Side-chain edits to a nanobody directed at an ArsR-type helix-turn-helix protein

The target is an ArsR-type helix-turn-helix domain-containing protein from Planctomycetota, and the sequence used may be one domain of it. The site is a largely helical surface that mixes nonpolar and polar side chains. The binder is a 125-residue nanobody, numbered sequentially along its chain, as is the target. All structures and binding outcomes here are computed predictions, not measurements.

Target sequence: MAKAGRAAFREQAQGFGLLSDPTRLGILSLLAKGPKNVTALCQALGLKQPTVSHHLGLLRMGRLVVGTRQGKAVVYTTDRASLKALASALGKMMPK

Starting nanobody: QVQLQESGGGLVQAGGSLRLSCAASGHTSSIDLVGWFRQAPGKEREFVGAILWKEGLTSYADSVKDRFTISRDNAKNTVYLEMNNLKPEDTAVYYCAAARKLGSDYTKPEGYDYWGQGTQVTVSS

Here is the predicted structure of the unmutated complex.
Amino acid sequence: MAKAGRAAFREQAQGFGLLSDPTRLGILSLLAKGPKNVTALCQALGLKQPTVSHHLGLLRMGRLVVGTRQGKAVVYTTDRASLKALASALGKMMPK
Amino acid sequence: QVQLQESGGGLVQAGGSLRLSCAASGHTSSIDLVGWFRQAPGKEREFVGAILWKEGLTSYADSVKDRFTISRDNAKNTVYLEMNNLKPEDTAVYYCAAARKLGSDYTKPEGYDYWGQGTQVTVSS
């Protein structure tokens, strides 16, 4: 069993784990429509700021979202390359 | 108060492996994030990687992501940095650091509240 193969699956497993939560999927779906700050995400999801901020922290650390400071607020966008990499990985697992 | 103690440093030949430990003591339930940094002579302290204490989510600097692995042992309140395929460029003092809250600047030393004293890693060619 090659260490390189398990290391590649570890990174994919972490990415898919980030996608396995309804709140995080909701955040990513909203950000796919355009940049949003935490207040807009809270309003759209009907969730309190500590909850949304926690999930944003996880997504940011996992490099699925990017936060950019604009004055006092941070504006979030998706990391398209990282999401495409996960989609590609999943596609390779489909039977043909 | 949280105290951090690194161990496991030493001399290793290029291509070799080494595992560093960061043992946390004190009020460890307050820790959200543990990070690893390194500082080579004449250089600034550089982010290596981090792990969320509760969730186990990891993030790595691009220069090490294929060779280094961070893990946590819940029973020992210890975080590990497993370093494989070591290169002379990895020679540095390695520091563990802990933060009470994951912030936007987790890749910078300013994002951390507690620091260990460091452990030397030397990779010979």

At the start, nanobody residues Leu33, Leu52, Leu57, Ser59, Leu102 and Tyr106 gather around target Met61, with polar contacts to target Gln14, His54, Arg60 and Arg63. Each variant is built on the best design so far, called the reference, and compared with it. Residues belong to the nanobody unless assigned to the target.

The first variant carries Leu57Glu in CDR2, and its predicted binding is, in short, much worse. Leu57 rests against target Gln14, Leu18, Leu58 and Met61, whereas the glutamate variant cannot be placed reliably. A carboxylate probably fares poorly in this mostly nonpolar patch, and leucine stays.

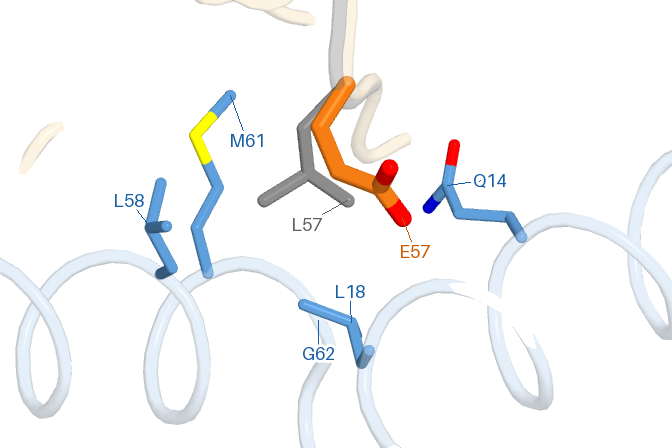
Leu57Glu laid onto the earlier pose near target Gln14, Leu18, Leu58 and Met61, with the old side chain gray, the new one orange and target residues blue. Throughout, dashed lines are the polar contacts of just the one model drawn; the discussion ignores those that don't recur across predictions.

Introduced into the reference, Gly56Arg produces no net change in predicted binding. Both glycine and arginine only graze target Gln14, although Glu55 and Leu57 lose their packing on target Leu58. The position appears peripheral, and the edit is not kept.

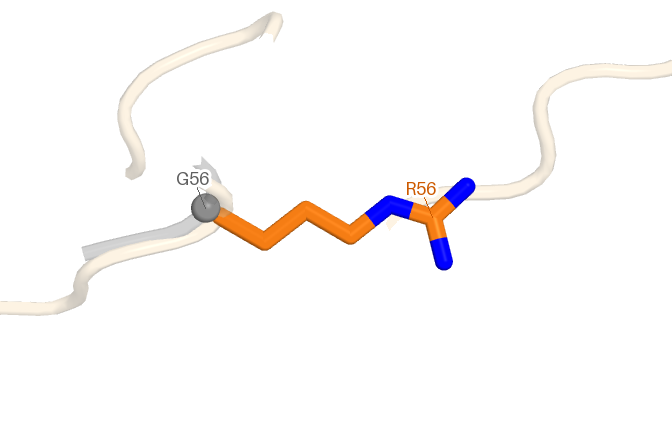
Gly56Arg, with no target residue close enough to be drawn.

The effect of Lys101Arg, in CDR3, on predicted binding is positive. Lysine has no steady partner, but arginine hydrogen-bonds to target His54 and lies against it, as its flat guanidinium group allows. The pose shifts: Leu102 gains contacts with target His54 and Leu58, and Ser104 forms a backbone hydrogen bond with target Ser53, while Glu55 and Leu57 give up some packing. Closer engagement of CDR3 likely explains the gain, and this variant becomes the reference.

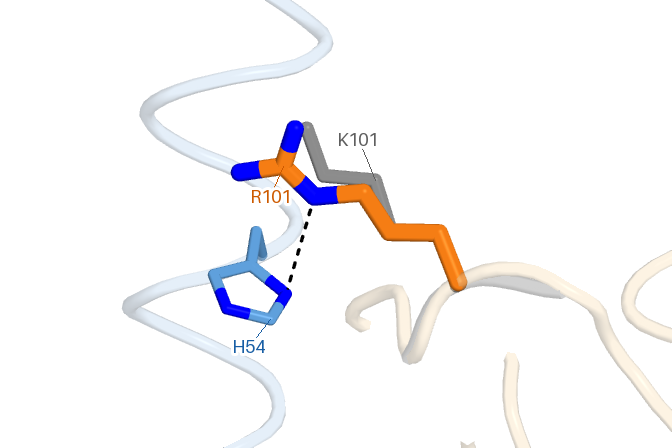
Lys101Arg beside target His54, with the old binder laid onto the new pose.

When evaluated, Ser104Ala helps predicted binding. Alanine keeps the backbone hydrogen bonds to target Ser53 and Arg60, but loses the hydroxyl's bonds to target Ser53 and Tyr76 and the packing on target Leu56. The contacts do not explain the gain, though they suggest that the backbone matters more than the hydroxyl. Ala104 is carried forward.

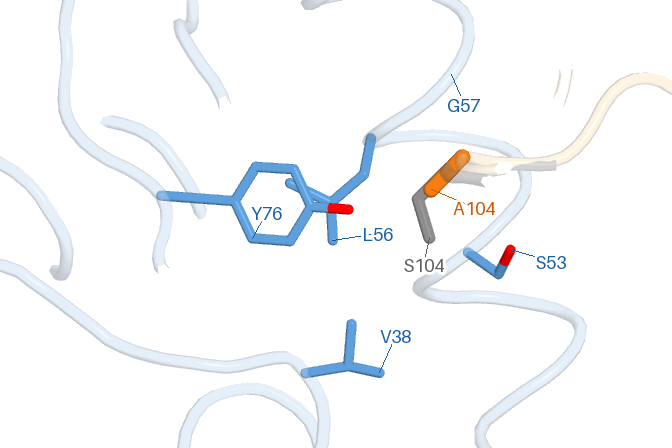
Ser104Ala among target Val38, Ser53, Leu56, Gly57 and Tyr76.

The binder bearing Leu57Arg, Thr58Gly and Ser59Tyr is predicted to hold the target far less well than the reference. Leu57 and Ser59 flank target Met61, and Thr58 makes a backbone hydrogen bond to target Arg63; with all three replaced, no dependable pose emerges. Added charge, flexibility or bulk could each be responsible, and the set is discarded.

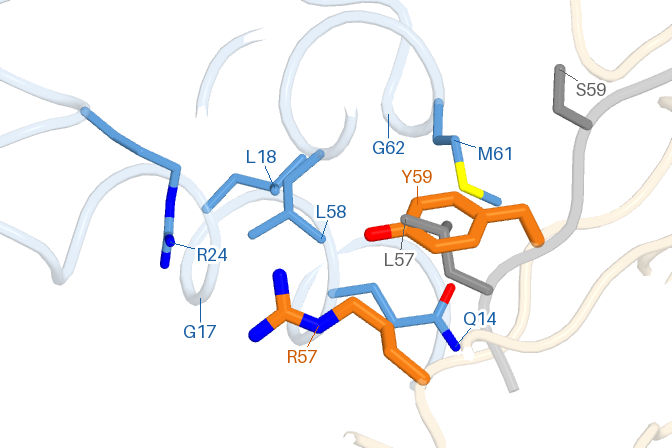
Leu57Arg and Ser59Tyr near target Gln14, Leu18, Leu58, Met61 and Gly62.

For Glu55Gly, Gly103Tyr and Ala104Ser together, the prediction in a word is neutral. Position 55 skims target Gln14 either way. Tyr103 settles on target Pro50 and Ser53, where glycine makes little contact, and Ser104 regains its side-chain hydrogen bonds. Since serine was the less favored residue earlier, its return may mask a benefit from the other edits. The reference is unchanged.

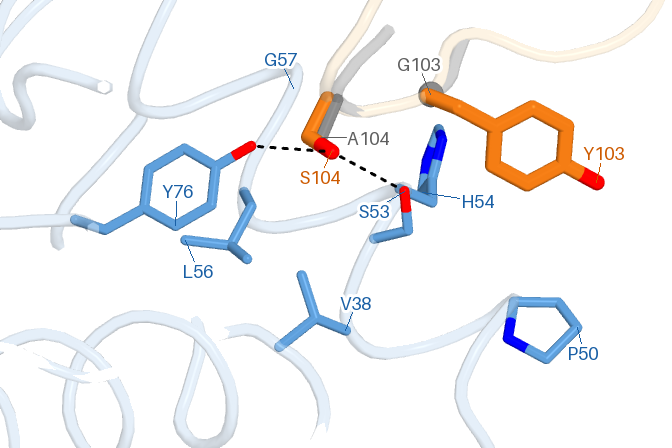
Ala104Ser and Gly103Tyr near target Pro50, Ser53, Leu56 and Tyr76.

Placed alone in the reference, Ser59Ile produces a large loss in predicted binding. Serine sits against target Met61, and the isoleucine variant yields no trustworthy complex. Both larger residues tried here occur in variants that lose the pose, suggesting that space is tight even for a nonpolar side chain. Serine stays.

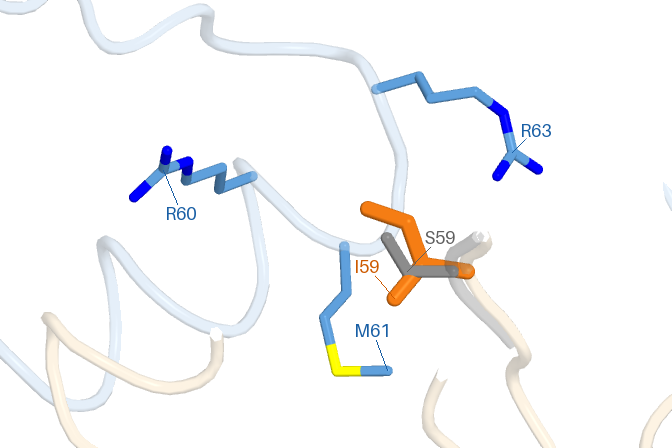
Ser59Ile laid onto the earlier pose near target Arg60, Met61 and Arg63.

The combined effect of Glu55Gly, Gly56Arg and Thr107Asp on predicted binding is positive. Thr107 only brushes target Arg60, whereas aspartate forms a salt bridge with it. Position 55 loses its faint contact with target Gln14, Arg56 approaches the like charge of target Arg10, and Leu57 leaves target Gly62. The salt bridge is the most plausible source of the gain, but it is not tested alone. All three edits enter the reference.

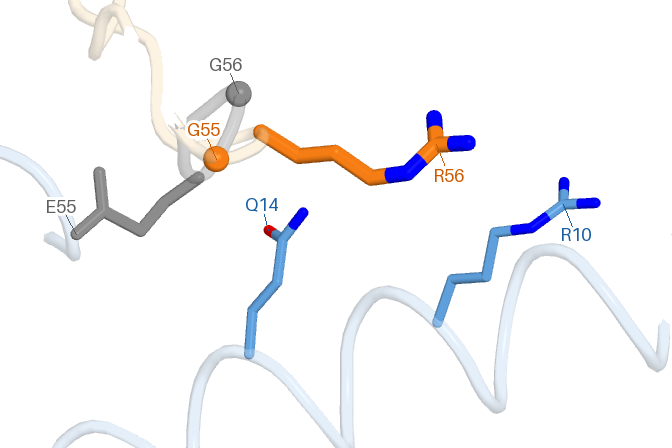
Gly56Arg and Glu55Gly near target Arg10 and Gln14.

Evaluated as a pair, Gly103Tyr and Gly111Tyr help predicted binding. Tyr103 again covers target Pro50 and Ser53, and Ala104 gains packing on target Leu56. Aromatic rings commonly stack well on proline, which makes Tyr103 the likelier contributor. Position 111 has no steady target contact before or after, but an indirect effect on the loop cannot be excluded. Both tyrosines are kept.

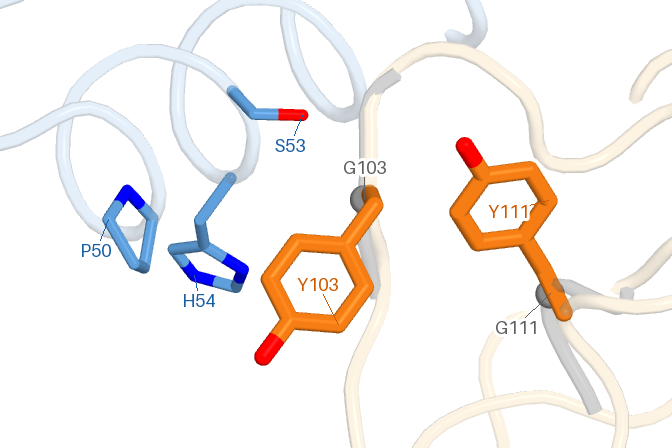
Gly103Tyr and Gly111Tyr, with target Pro50, Ser53 and His54.

The binder bearing Asp32Glu, in CDR1, is expected to bind about as well as the reference. Either acid lies at the margin of target His54, and the extra methylene finds no new partner. Asp32 is retained.

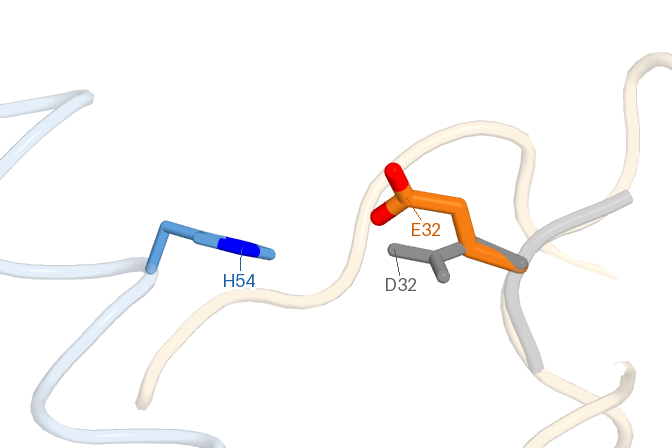
Asp32Glu near target His54.

Summed up briefly, Tyr106Glu is far worse for predicted binding. Tyrosine spans target Gly57, Arg60 and Met61. Glutamate forms a salt bridge with target Arg60 and still touches target Met61, but no longer covers target Gly57. Ala104 also loses backbone hydrogen bonds to target Ser53 and Arg60 and its packing on target Leu56. Neither the ion pair nor a new Tyr60 backbone bond to target Arg63 appears to compensate for the ring, so Tyr106 stays.

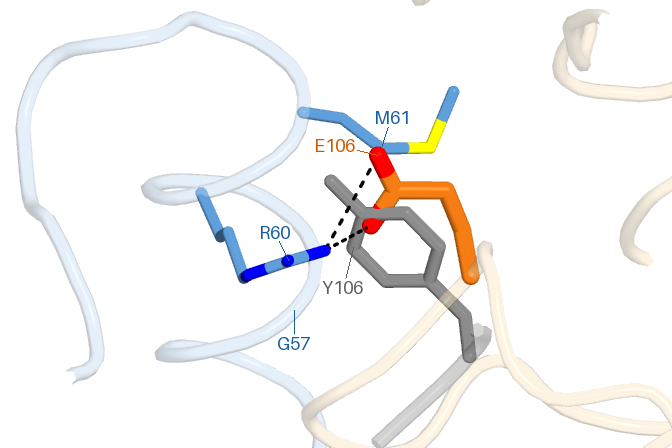
Tyr106Glu against target Gly57, Arg60 and Met61.

Introduced into the reference, the reversion Arg56Gly leaves predicted binding essentially unchanged. It removes the like-charge approach to target Arg10, leaves glycine grazing target Gln14 and returns Leu57 to target Gly62. Arg56 therefore seems to contribute little, which points to Thr107Asp or Glu55Gly for the earlier gain. The reference keeps its arginine.

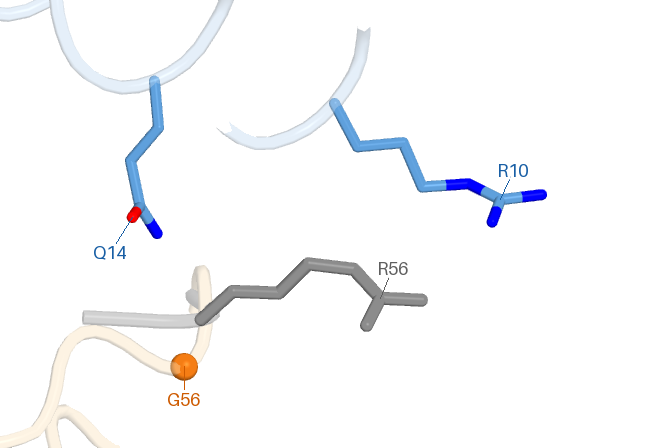
Arg56Gly near target Arg10 and Gln14.

The joint effect of Asp32Leu and Leu102Phe on predicted binding is negative. Position 32 loses its slight contact with target His54. Phe102 keeps leucine's contacts with target Gly57, Leu58 and Met61 and also presses on target His54, while Arg101 stops packing there. The larger ring may crowd out the arginine, although losing the aspartate could also matter. Neither edit is kept.

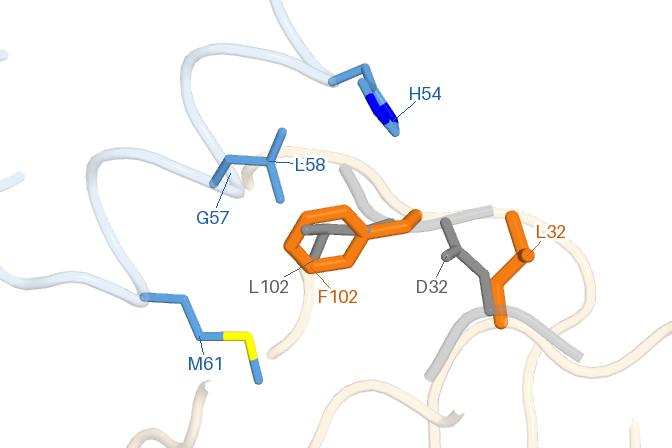
Leu102Phe and Asp32Leu, with target His54, Gly57, Leu58 and Met61.

On evaluation, Lys108Leu neither helps nor hurts predicted binding. Lysine lies near the like charge of target Arg69, and leucine has no lasting target contact. Any repulsion is probably weak, as it often is between flexible, solvated side chains. Lys108 remains.

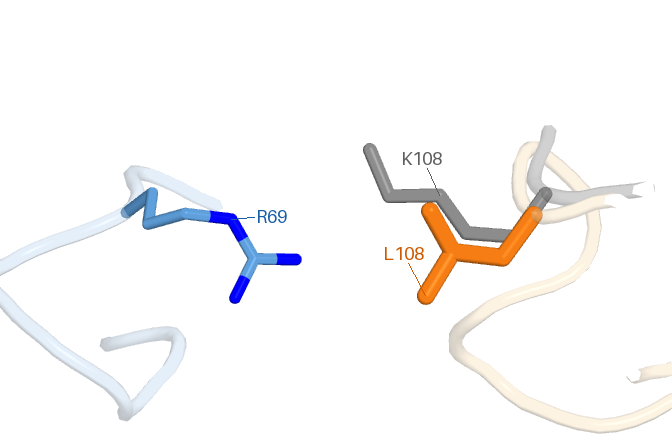
Lys108Leu near target Arg69.

The binder bearing Leu102Ala, Tyr106Glu and Asp107Tyr is predicted to bind far more weakly than the reference, and has no reliable pose. The edits replace two side chains that cover target Gly57 and Met61 and remove the aspartate paired with target Arg60. Tyr106Glu alone causes a large loss, so the cost of the other two cannot be judged. The variant is set aside.

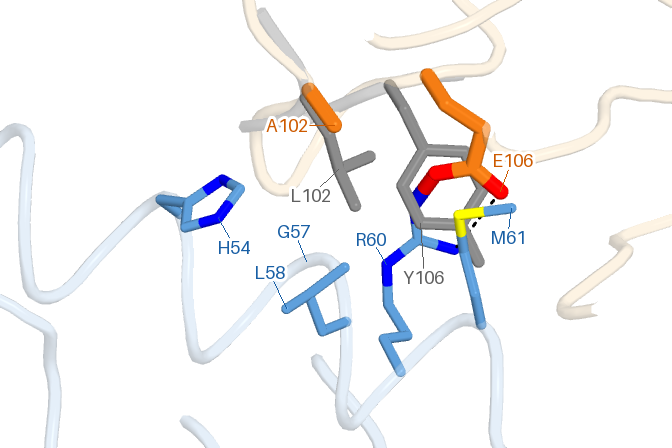
Leu102Ala and Tyr106Glu near target His54, Gly57, Leu58, Arg60 and Met61.

Put simply, Tyr106Gln makes predicted binding much worse. In place of the ring's broad contact with target Gly57, Arg60 and Met61, glutamine only just reaches target Arg60. Despite some new packing elsewhere, Arg101 and the Leu102 backbone let go of target His54, and Tyr103 leaves target Pro50. Because a neutral amide also fares badly, the missing ring is a likelier explanation than charge. Tyrosine is retained.

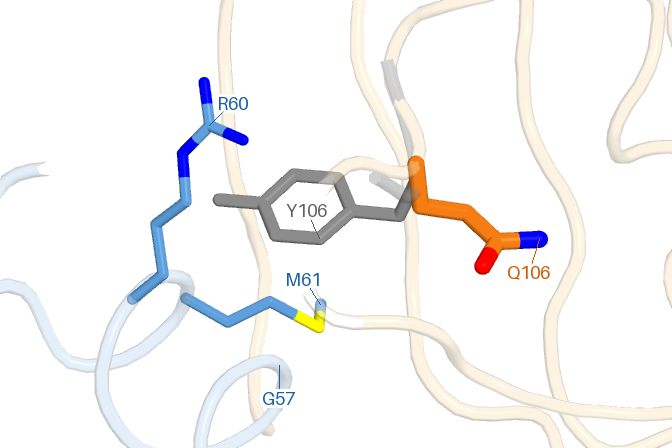
Tyr106Gln near target Gly57, Arg60 and Met61.

Added to the reference, Ile51Leu produces no net change in predicted binding. Both isomers have only marginal contact with target Met61. Neighboring Leu52 loses its packing on that methionine at no evident cost, and Ile51 stays.

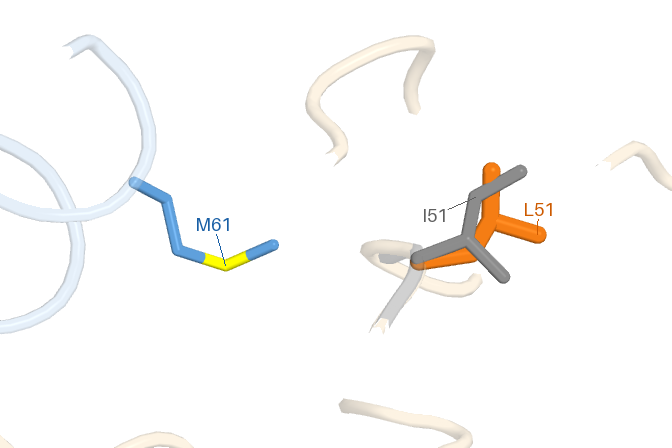
Ile51Leu near target Met61.

The effect of Asp32Glu, Tyr103Trp and Tyr106Val on predicted binding is strongly negative. Glu32 remains at the edge of target His54, and Trp103 covers target Pro50 and Ser53 as tyrosine does. Val106 touches target Arg60 and Met61 but not Gly57. Among other rearrangements, Arg101 leaves target His54 and Leu102 leaves target Met61. Asp32Glu is neutral alone and other replacements of Tyr106 are costly, so valine is the main suspect, though tryptophan is not cleared. None is adopted.

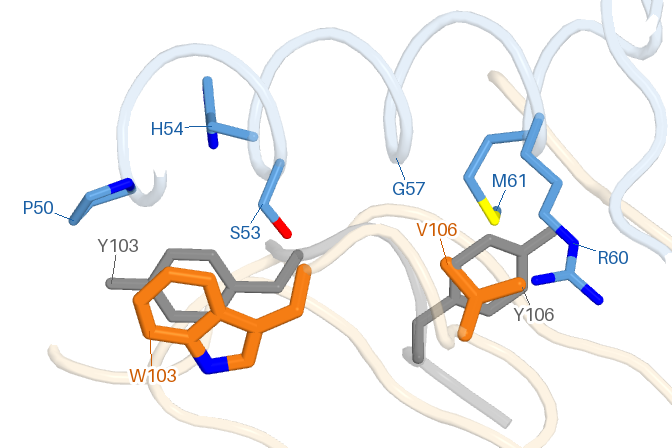
Tyr103Trp and Tyr106Val along target Pro50, Ser53, Gly57, Arg60 and Met61.

Evaluated alone, Leu102Ile neither helps nor hurts predicted binding. Isoleucine preserves the backbone hydrogen bond to target His54 and the packing on target Gly57, Leu58 and Met61. Leu57 gains contacts with target Gln14 and Gly62, while Ala104 loses target Leu56. Either aliphatic isomer appears to fit, and leucine stays.

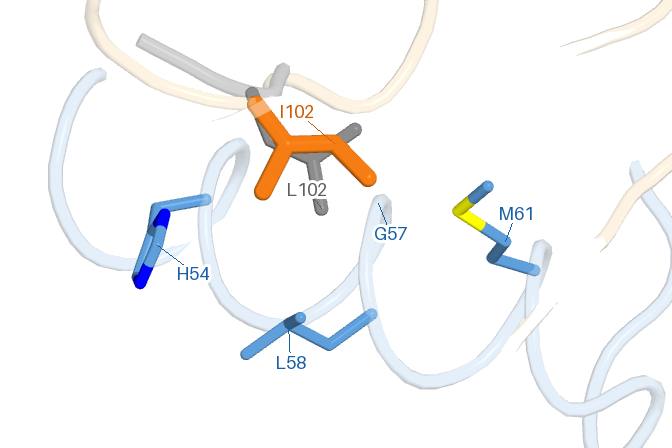
Leu102Ile against target His54, Gly57, Leu58 and Met61.

The best design overall carries Glu55Gly, Gly56Arg, Lys101Arg, Gly103Tyr, Ser104Ala, Thr107Asp and Gly111Tyr. It is predicted to bind far better than the starting nanobody, with a confidently modelled interface.

Final nanobody: QVQLQESGGGLVQAGGSLRLSCAASGHTSSIDLVGWFRQAPGKEREFVGAILWKGRLTSYADSVKDRFTISRDNAKNTVYLEMNNLKPEDTAVYYCAAARRLYADYDKPEYYDYWGQGTQVTVSS

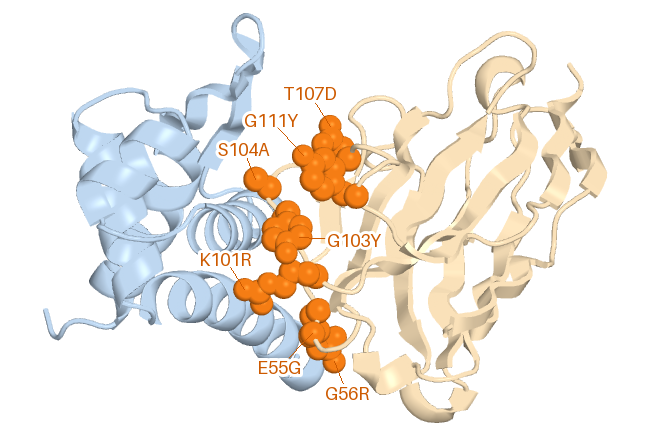
The final complex, with the target pale blue, the binder pale orange and side chains that differ from the start as orange spheres.

The predictions favor a binder that surrounds target Met61 with mostly nonpolar side chains and lays CDR3 along the helical stretch from target Pro50 to Arg60. Around the methionine, they favor leucine at 57, a small serine at 59, leucine or isoleucine at 102 and, most consistently, tyrosine at 106. Along the helix, they favor arginine at 101 against target His54 and alanine at 104, with its backbone bonded to target Ser53 and Arg60. Tyrosine at 103 on target Pro50 and aspartate at 107 opposite target Arg60 are supported too, though only in combination with other edits. Positions 32, 51, 56 and 108 tolerate the single edits tried. The predictions argue against charge at 57, added bulk at 59 and giving up the ring at 106, even in exchange for a salt bridge.